# Design review: an antibody Fv against a methyltransferase type 11 domain-containing protein

Target, from Actinomycetes: MARHDRTRTALDIEDAALRGVVAWYSVIHTPPELLPGVFAEFHRVLAPGGRLLLAFKAGDELRHLDHAYGHPLSLDVHWLPPDRVADMLAGAGFTVESRLLREANRDEKGPQAYMMATKSPGQPRDY

Starting Fv: VH: EVQLQQSGAELVKPGASVKLSCTASGFTYTYDYMHWVKQRPEQGLEWIGRIYLSSGNTKYDPKFQGKATITADTSSNTAYLQLSSLTSEDTAVYYCAREYLAAYWGQGTTLTVSS VL: DIVLTQSQKFMSTSVGDRVSVTCKASQNINNFLAWYQQKPGQSPKALIYSAKTRFSGVPDRFTGSGSGTDFTLTISNVQSEDLAEYFCQQYYSDLFTFGGGTKLEIK

The two are predicted to dock like this:
């Protein structure tokens, strides 16, 4: 209910206005059921041939953060399955050009994922 | 095998509304588009609009704004096209087509608007 | 709106021939062009995307060419089952548009 209203205000940007979108760890705070719509919005605002660079935490869980840097806070962090994210991007009309799964460094709690996608002439899905 | 099965032919009076359906089977990906396309004799194919099935977001050709409403029910794998204030100009075959590239097409539904 | 013009509404050919269907866009659409085949009494079938790439299962005798504004679907070694109407379609814009169609008759 409230989440639907919050996600309807995606980008206040015209169709095909951008050559690139960088979503660097910004999607990890969006409920995963809303991500398909967010990715469709990224696709809308990109010009043909435009690119999306996406970074997120790789997993399949919700972690609530109630303390950081010595201060209390309340923040939901979604760890996302890379294959499902790729499926969402492909469904929205992107070609996923590359993806990288990087193991955690000592300051990180788990693997990190990076994807580059293009608003390209497309590829049909296999069944 | 993937399939798009459309609802049966409709005969309706001017001024009425109609709701056409398109049910998908065999598609293993849920993040996808469904398009609706109109075909009148000698007029060729006209894109009406599309819905992104997982979000419900729609896009319409301006010619169909106010005429057409596209919806979907993901639990039944069904997309719908509602046409309002029908006139003889709405007499056509209506197709659904799936994927961003409109790769798979339903069999079409004939709509006849007649007094 | 991006207008696609198929200047020949009707074309006639014979089995074994080569025929070319043209499509002209009102503006540059790069290679964001698809071709569809519609046989009499049937729904459209996807043939070509990205201007030149065949969909799976499409015979090699169907080839797409062109980019920008001028596009061609070429059918070599025409077969009797190629009797159909052929449409180009652009997806450069989110407002998809189709060409007017070219009906291919087989003598």
């Amino acid at each position: 209910m409230a989440r639907h209203d919050r996600t309807r205000t995606a980008l206040d940007i015209e169709d095909a206005a951008l050559r690139g979108v960088v979503a660097w760890y910004s999607v990890i705070h969006t409920p995963p059921e809303l991500l398909p719509g967010v990715f469709a919005e990224f696709h809308r605002v990109l010009a043909p041939g435009g690119r999306l660079l996406l970074a997120f935490k790789a997993g399949d869980e919700l972690r609530h953060l109630d303390h950081a840097y010595g201060h209390p806070l309340s923040l939901d962090v979604h760890w996302l399955p890379p294959d499902r994210v790729a499926d969402m991007l492909a469904g929205a009309g992107f070609t996923v050009e590359s993806r990288l799964l990087r193991e955690a460094n000592r300051d990180e709690k788990g693997p990190q994922a990076y994807m580059m996608a293009t608003k390209s002439p497309g590829q049909p899905r296999d069944y | 095998e993937v399939q798009l099965q459309q609802s049966g032919a409709e005969l309706v009076k001017p001024g009425a509304s109609v709701k056409l359906s398109c049910t998908a089977s065999g598609f293993t990906y849920t993040y996808d588009y469904m398009h609706w396309v109109k075909q009148r004799p000698e007029q060729g194919l006209e894109w009406i609009g599309r819905i992104y099935l997982s979000s419900g977001n729609t896009k319409y050709d301006p010619k169909f704004q106010g005429k057409a409403t596209i919806t979907a029910d993901t639990s039944s794998n069904t997309a719908y096209l509602q046409l309002s204030s029908l006139t003889s100009e709405d007499t056509a075959v209506y197709y659904c087509a799936r994927e961003y590239l409109a790769a798979y097409w339903g069999q079409g539904t004939t709509l006849t608007v007649s007094s | 709106d991006i207008v696609l013009t198929q200047s020949q509404k009707f074309m006639s050919t014979s089995v074994g021939d080569r025929v070319s269907v043209t499509c002209k866009a009102s503006q540059n659409i790069n290679n964001f062009l698809a071709w569809y085949q519609q046989k009499p009494g049937q729904s459209p079938k996807a043939l070509i995307y990205s201007a030149k790439t065949r969909f799976s299962g499409v015979p090699d005798r169907f080839t797409g060419s062109g980019s920008g504004t001028d596009f061609t679907l070429t059918i070599s070694n025409v077969q009797s089952e190629d009797l159909a109407e052929y449409f180009c379609q652009q997806y450069y814009s989110d407002l998809f548009t189709f060409g007017g169609g070219t009906k291919l008759e087989i003598k």

The site combined helical surface around P36–R44 and D87–A92, loops at D15 and P48, and the C-terminal tail, S120–Y127. Binder residues carry H: or L: for the heavy or light chain, target residues have no prefix, and numbering is sequential along each chain.

All structures and outcomes were computed, and none was confirmed by experiment. Each design was built on and compared with the best one so far, called the reference.

## Design 1

H:Y33→I replaced a CDR-H1 tyrosine that lay against A92 and hydrogen-bonded to its backbone. L:S50→N replaced a CDR-L2 serine touching P121.

The variant was predicted to be a far better binder than the starting Fv and became the reference. H:I33 still met A92, while L:N50 only grazed S120 and P121. The pose shifted: H:Y52 gained packing and a hydrogen bond with H43, H:N57 reached R44, and H:Y31 lost its backbone bond to R125. The smaller isoleucine may have let CDR-H2 settle against the helix, though neither substitution was tested alone.

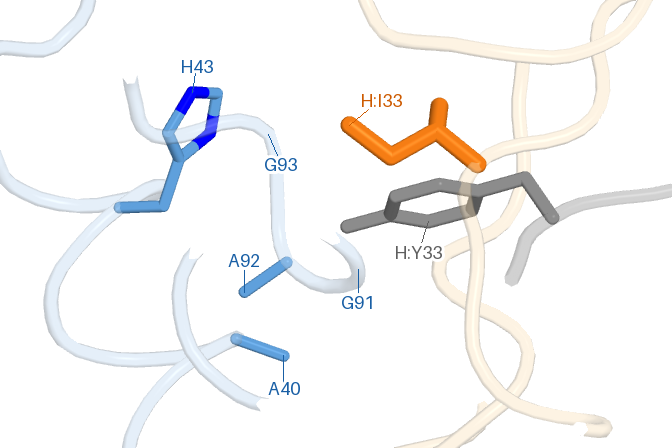
H:Y33→I, with the old side chain gray, the new one orange, and target residues A40, H43 and G91–G93 blue. Throughout, dashed lines are the polar contacts of just the one model drawn; the discussion ignores those that don't recur across predictions.

## Design 2

H:Y29→V removed a CDR-H1 tyrosine that contacted and hydrogen-bonded to R125. H:R50→H removed a CDR-H2 arginine salt-bridged to D15.

As for this pair, it hurt predicted binding badly. Neither new residue held a steady contact, the pose moved, and H:N57 left R44. Histidine is shorter than arginine and mostly neutral, so the lost salt bridge plausibly contributed.

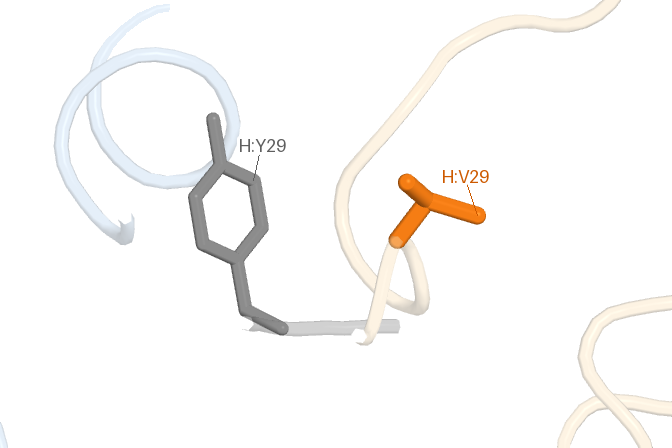
H:Y29→V, with the old binder overlaid on the new pose and no target residue near enough to draw.

## Design 3

H:Y52→G stripped the CDR-H2 ring that lay along A40, H43 and R44 and hydrogen-bonded to H43. L:F32→S removed the CDR-L1 ring resting on P48.

Predicted affinity for the target worsened sharply, and the complex could not be modelled reliably. Losing aromatic surface on both chains probably left too little to seat the Fv.

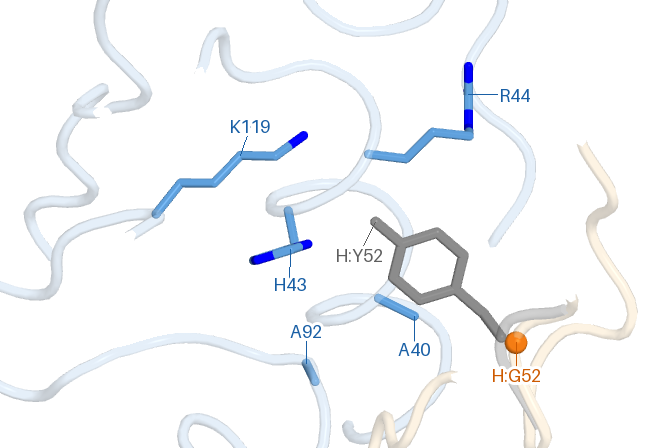
H:Y52→G overlaid on the reference pose, near A40, H43 and R44.

## Design 4

In CDR-H1, H:G26→L changed a residue with no stable contact, and H:Y29→E removed the tyrosine bonded to R125. H:L101→V in CDR-H3 and L:Y91→W in CDR-L3 changed two residues touching P121.

By the model's reckoning, this variant was a stronger binder, and it became the reference. L:W91 spanned P48, S120 and P121, and H:V101 kept P121. H:Q3 and H:R98 gained packing against Y127, as did L:F32 against G49. H:L26 still had no partner, and H:E29 sat near the like-charged D87. The broader tryptophan ring is an appealing explanation, but its share cannot be separated from the others.

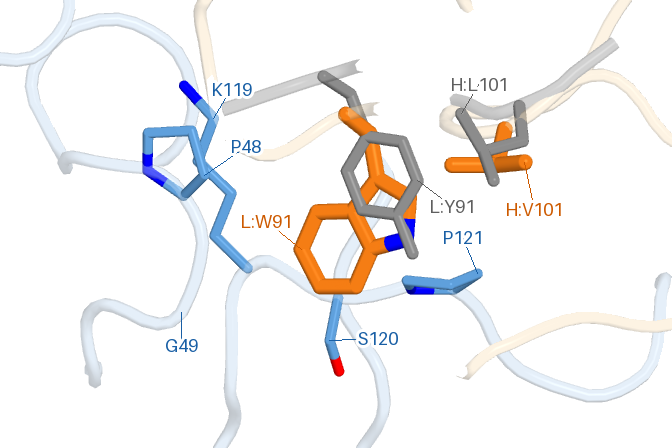
L:Y91→W and H:L101→V beside P48, G49 and K119–P121.

## Design 5

H:Y100→F altered the CDR-H3 ring lying among H43, G93 and K119–P121. L:F55→I replaced a ring on P124, while L:N50→Y and L:Y92→K changed residues that brushed P121 and P48, respectively.

The variant was predicted to be a far worse binder than the reference and had no dependable pose. Crowding near P121 or reduced cover of P124 could have contributed, as could the missing hydroxyl.

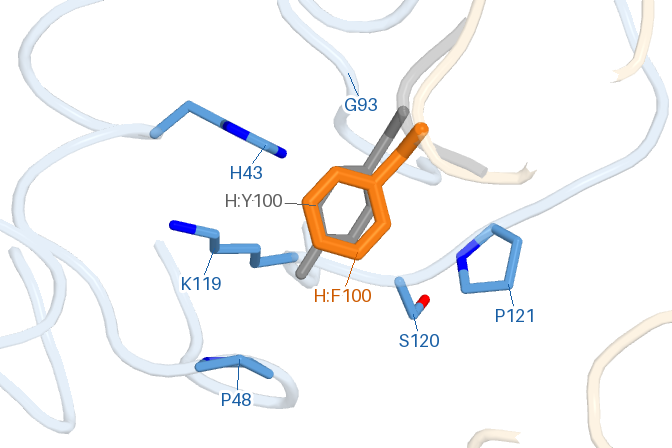
H:Y100→F overlaid on the reference pose, among H43, G93 and K119–P121.

## Design 6

H:Y52→R replaced the ring hydrogen-bonded to H43 and the R44 backbone, and H:S55→K a serine skimming G37, A40 and E41. H:R98→S removed a CDR-H3 partner of Y127, and L:F32→Y added a hydroxyl to the ring on P48 and G49.

Taken together, these greatly hurt modelled binding, leaving no trustworthy pose. Two new positive charges near R44 may have compounded the loss of the H:Y52 ring.

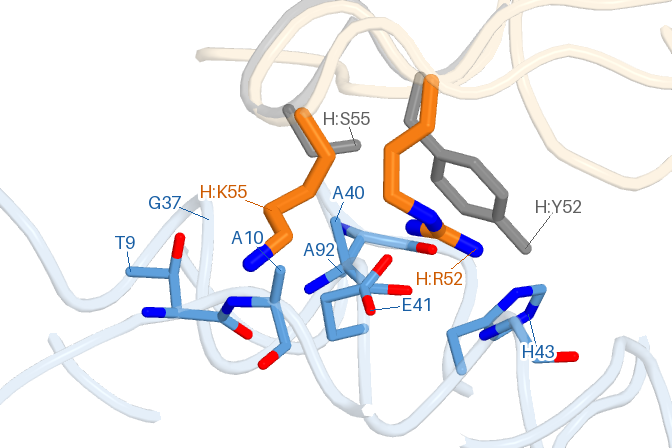
H:Y52→R and H:S55→K overlaid on the reference pose, facing G37, A40, E41, H43 and R44.

## Design 7

H:E29→L removed the charge near D87. In CDR-H2, H:S54→M replaced a serine bonded to the P36 backbone, and H:N57→S shortened a residue touching R44. H:Y104→W enlarged the CDR-H3 ring that met P124 and Y127 and hydrogen-bonded to the R125 backbone.

Computed affinity fell steeply. In a shifted pose, H:M54 touched G37, H:S57 bonded to D15 and H:Y52 bonded to K119 but left A40. H:L29 and H:W104 made no lasting contact, and H:Q3 and H:R98 lost their packing against Y127. The new bonds apparently could not offset a looser hold on the tail.

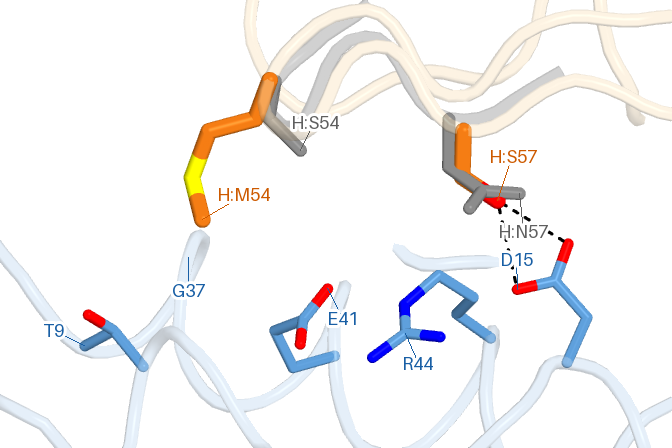
H:S54→M and H:N57→S near D15, G37, E41 and R44, with the old binder overlaid on the new pose.

## Design 8

H:E29→I replaced the glutamate near D87. H:Y104→F took the hydroxyl from the tyrosine engaging P124, R125 and Y127.

The model rated this variant a much weaker binder than the reference. H:I29 reached Y127, but H:F104 lost steady contact, H:Q3 left Y127 and H:Y100 left S120. Both phenylalanine and tryptophan had now disengaged at H:104, suggesting that the tyrosine's bond to the R125 backbone helped position the tail.

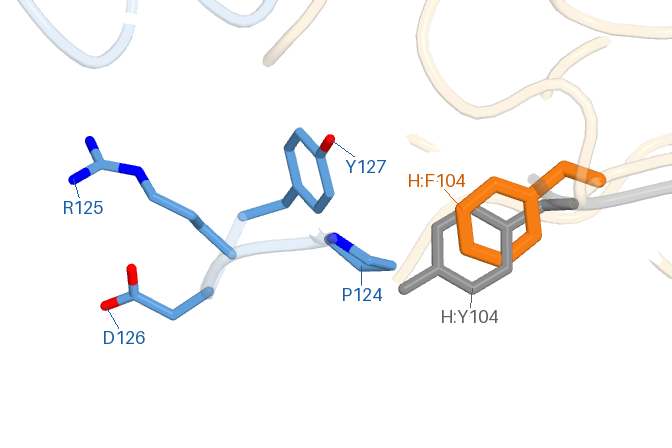
H:Y104→F beside P124–Y127.

## Design 9

H:R98→K and H:Y104→R changed two partners of Y127, and H:Y100→F the ring between H43 and P121. L:Y49→V removed a framework tyrosine that lined P121–Q123 and hydrogen-bonded to Q123.

Against this target, the variant was a far worse predicted binder than the reference, and its placement was uncertain. Disturbing several supports of the tail at once was the likely cause.

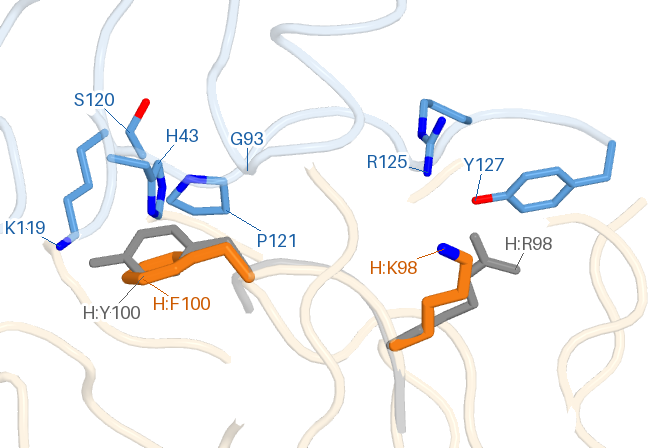
H:Y100→F and H:R98→K overlaid on the reference pose, near H43, K119–P121, R125 and Y127.

## Design 10

H:I33→F enlarged the residue on A92, and H:Y52→W the ring on A40, H43 and R44. H:E29→Q neutralized the charge near D87, and L:R54→S changed a CDR-L2 residue whose backbone bonded to Q123.

This combination severely hurt predicted binding, and no convincing pose emerged. Two bulkier side chains may have overfilled the space against the helices.

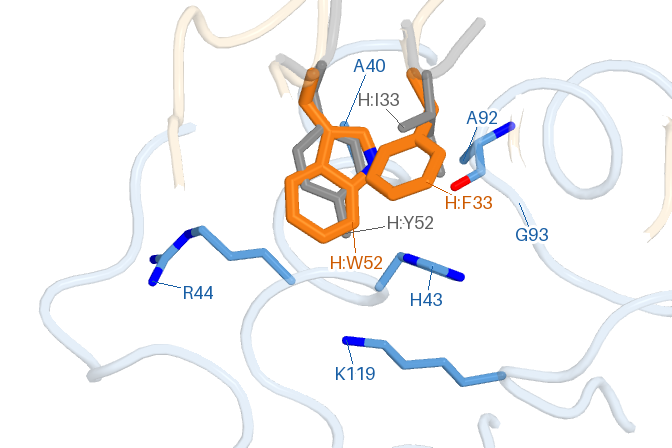
H:Y52→W and H:I33→F overlaid on the reference pose, near A40, H43, R44 and A92.

## Design 11

H:Y52→Q replaced the ring on the H43 helix, and H:K59→R a CDR-H2 lysine salt-bridged to D15. L:F32→M changed the ring on P48 and G49, and L:Y92→L one at the edge of P48.

Expected affinity dropped greatly, with no reliable model of the complex. The flexible replacements probably could not reproduce the flat packing surfaces of the rings.

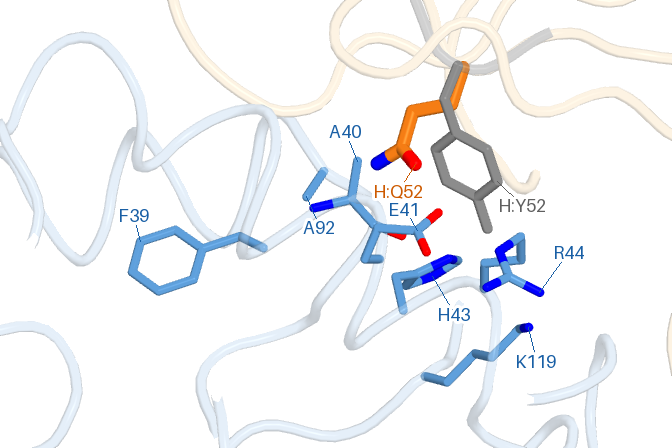
H:Y52→Q overlaid on the reference pose, beside A40, H43 and R44.

## Design 12

H:Y31→K removed a CDR-H1 ring on P36, and H:K59→R altered a partner of D15. H:R98→P replaced an arginine bonded to Y127, and H:Y100→E the ring spanning H43, G93 and K119–P121.

By the model's estimate, the variant bound far more weakly than the reference, and its pose was unresolved. Proline may have distorted CDR-H3, and glutamate would be costly to bury where a ring had been.

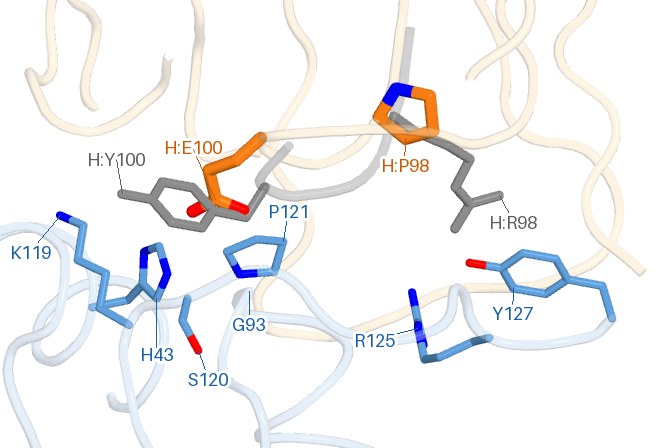
H:Y100→E and H:R98→P overlaid on the reference pose, near H43, G93, K119–P121 and Y127.

## Design 13

H:E29→Y restored the original tyrosine near D87. H:Y52→K put lysine in place of the ring on A40, H43 and R44.

The variant was modelled as a far worse binder than the reference and could not be placed with confidence. H:Y29 had been compatible with a defined pose in design 1, so the likelier cause was trading the H:52 ring for a positive charge beside R44.

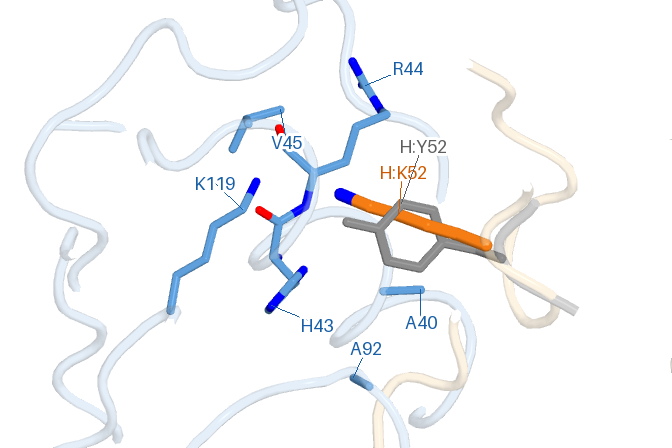
H:Y52→K overlaid on the reference pose, near A40, H43, R44 and K119.

## Design 14

H:S54→T added a methyl to the serine on P36, and H:E99→D shortened a CDR-H3 residue bonded to Y127. H:Y100→F altered the ring between H43 and P121, and L:D94→T replaced a CDR-L3 aspartate touching A16 near the like-charged D15.

Predicted affinity worsened greatly, and no credible pose remained despite the mostly conservative chemistry. All three designs containing H:Y100→F fared this way, hinting that the hydroxyl mattered. The reference's contacts did not explain why, and each design carried other substitutions.

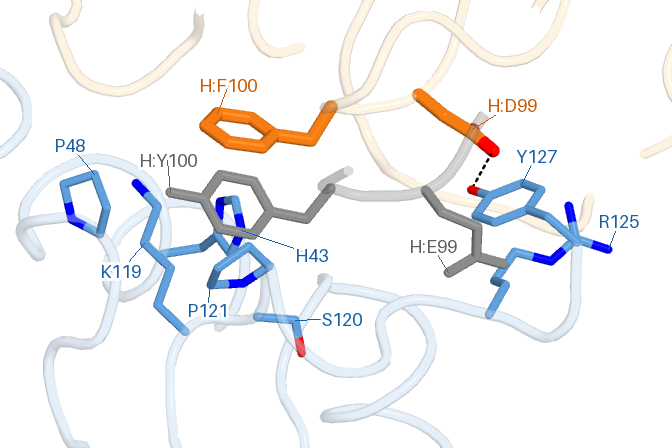
H:Y100→F and H:E99→D near H43, K119–P121, R125 and Y127.

## The final design and what the target wants

Design 4 was the best overall, with a confidently modelled interface and far better predicted binding than the start. It carried H:G26→L, H:Y29→E, H:Y33→I, H:L101→V, L:S50→N and L:Y91→W.

Final Fv: VH: EVQLQQSGAELVKPGASVKLSCTASLFTETYDIMHWVKQRPEQGLEWIGRIYLSSGNTKYDPKFQGKATITADTSSNTAYLQLSSLTSEDTAVYYCAREYVAAYWGQGTTLTVSS VL: DIVLTQSQKFMSTSVGDRVSVTCKASQNINNFLAWYQQKPGQSPKALIYNAKTRFSGVPDRFTGSGSGTDFTLTISNVQSEDLAEYFCQQWYSDLFTFGGGTKLEIK

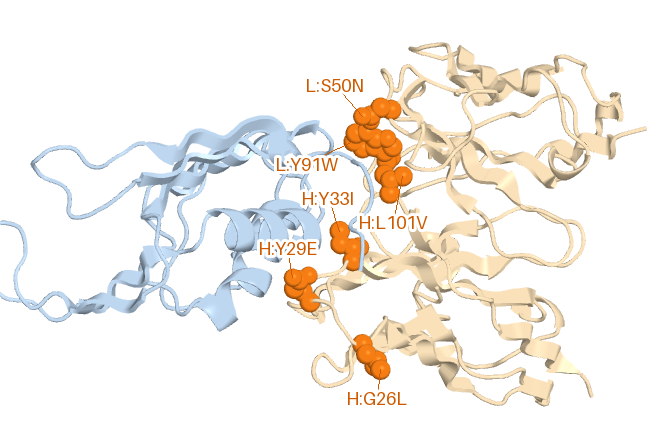
The final complex, with the target pale blue, the binder pale orange and the side chains changed from the start as orange spheres.

Because substitutions always came in groups, preferences at single positions remain inferences. On the helical face, the predictions favored tyrosine at H:52, which combined packing with hydrogen bonds to H43 and R44, and a compact hydrophobic residue at H:33 against A92. Around P48 and P121 they favored aromatic surface, supplied by H:Y100, L:W91 and L:F32.

Along the tail, they favored rings backed by hydrogen bonds: L:Y49 at Q123, H:Y104 across P124, R125 and Y127, and H:R98 and H:E99 as polar partners of Y127. The basic H:R50 and H:K59 complemented D15.

The predictions argued against replacing the tyrosines at H:52, H:100 or H:104, even with other aromatics, and against adding bulk or positive charge beside the H43 helix. The like-charge pairings of H:E29 and L:D94 were tolerated, and no design that removed either improved on the reference.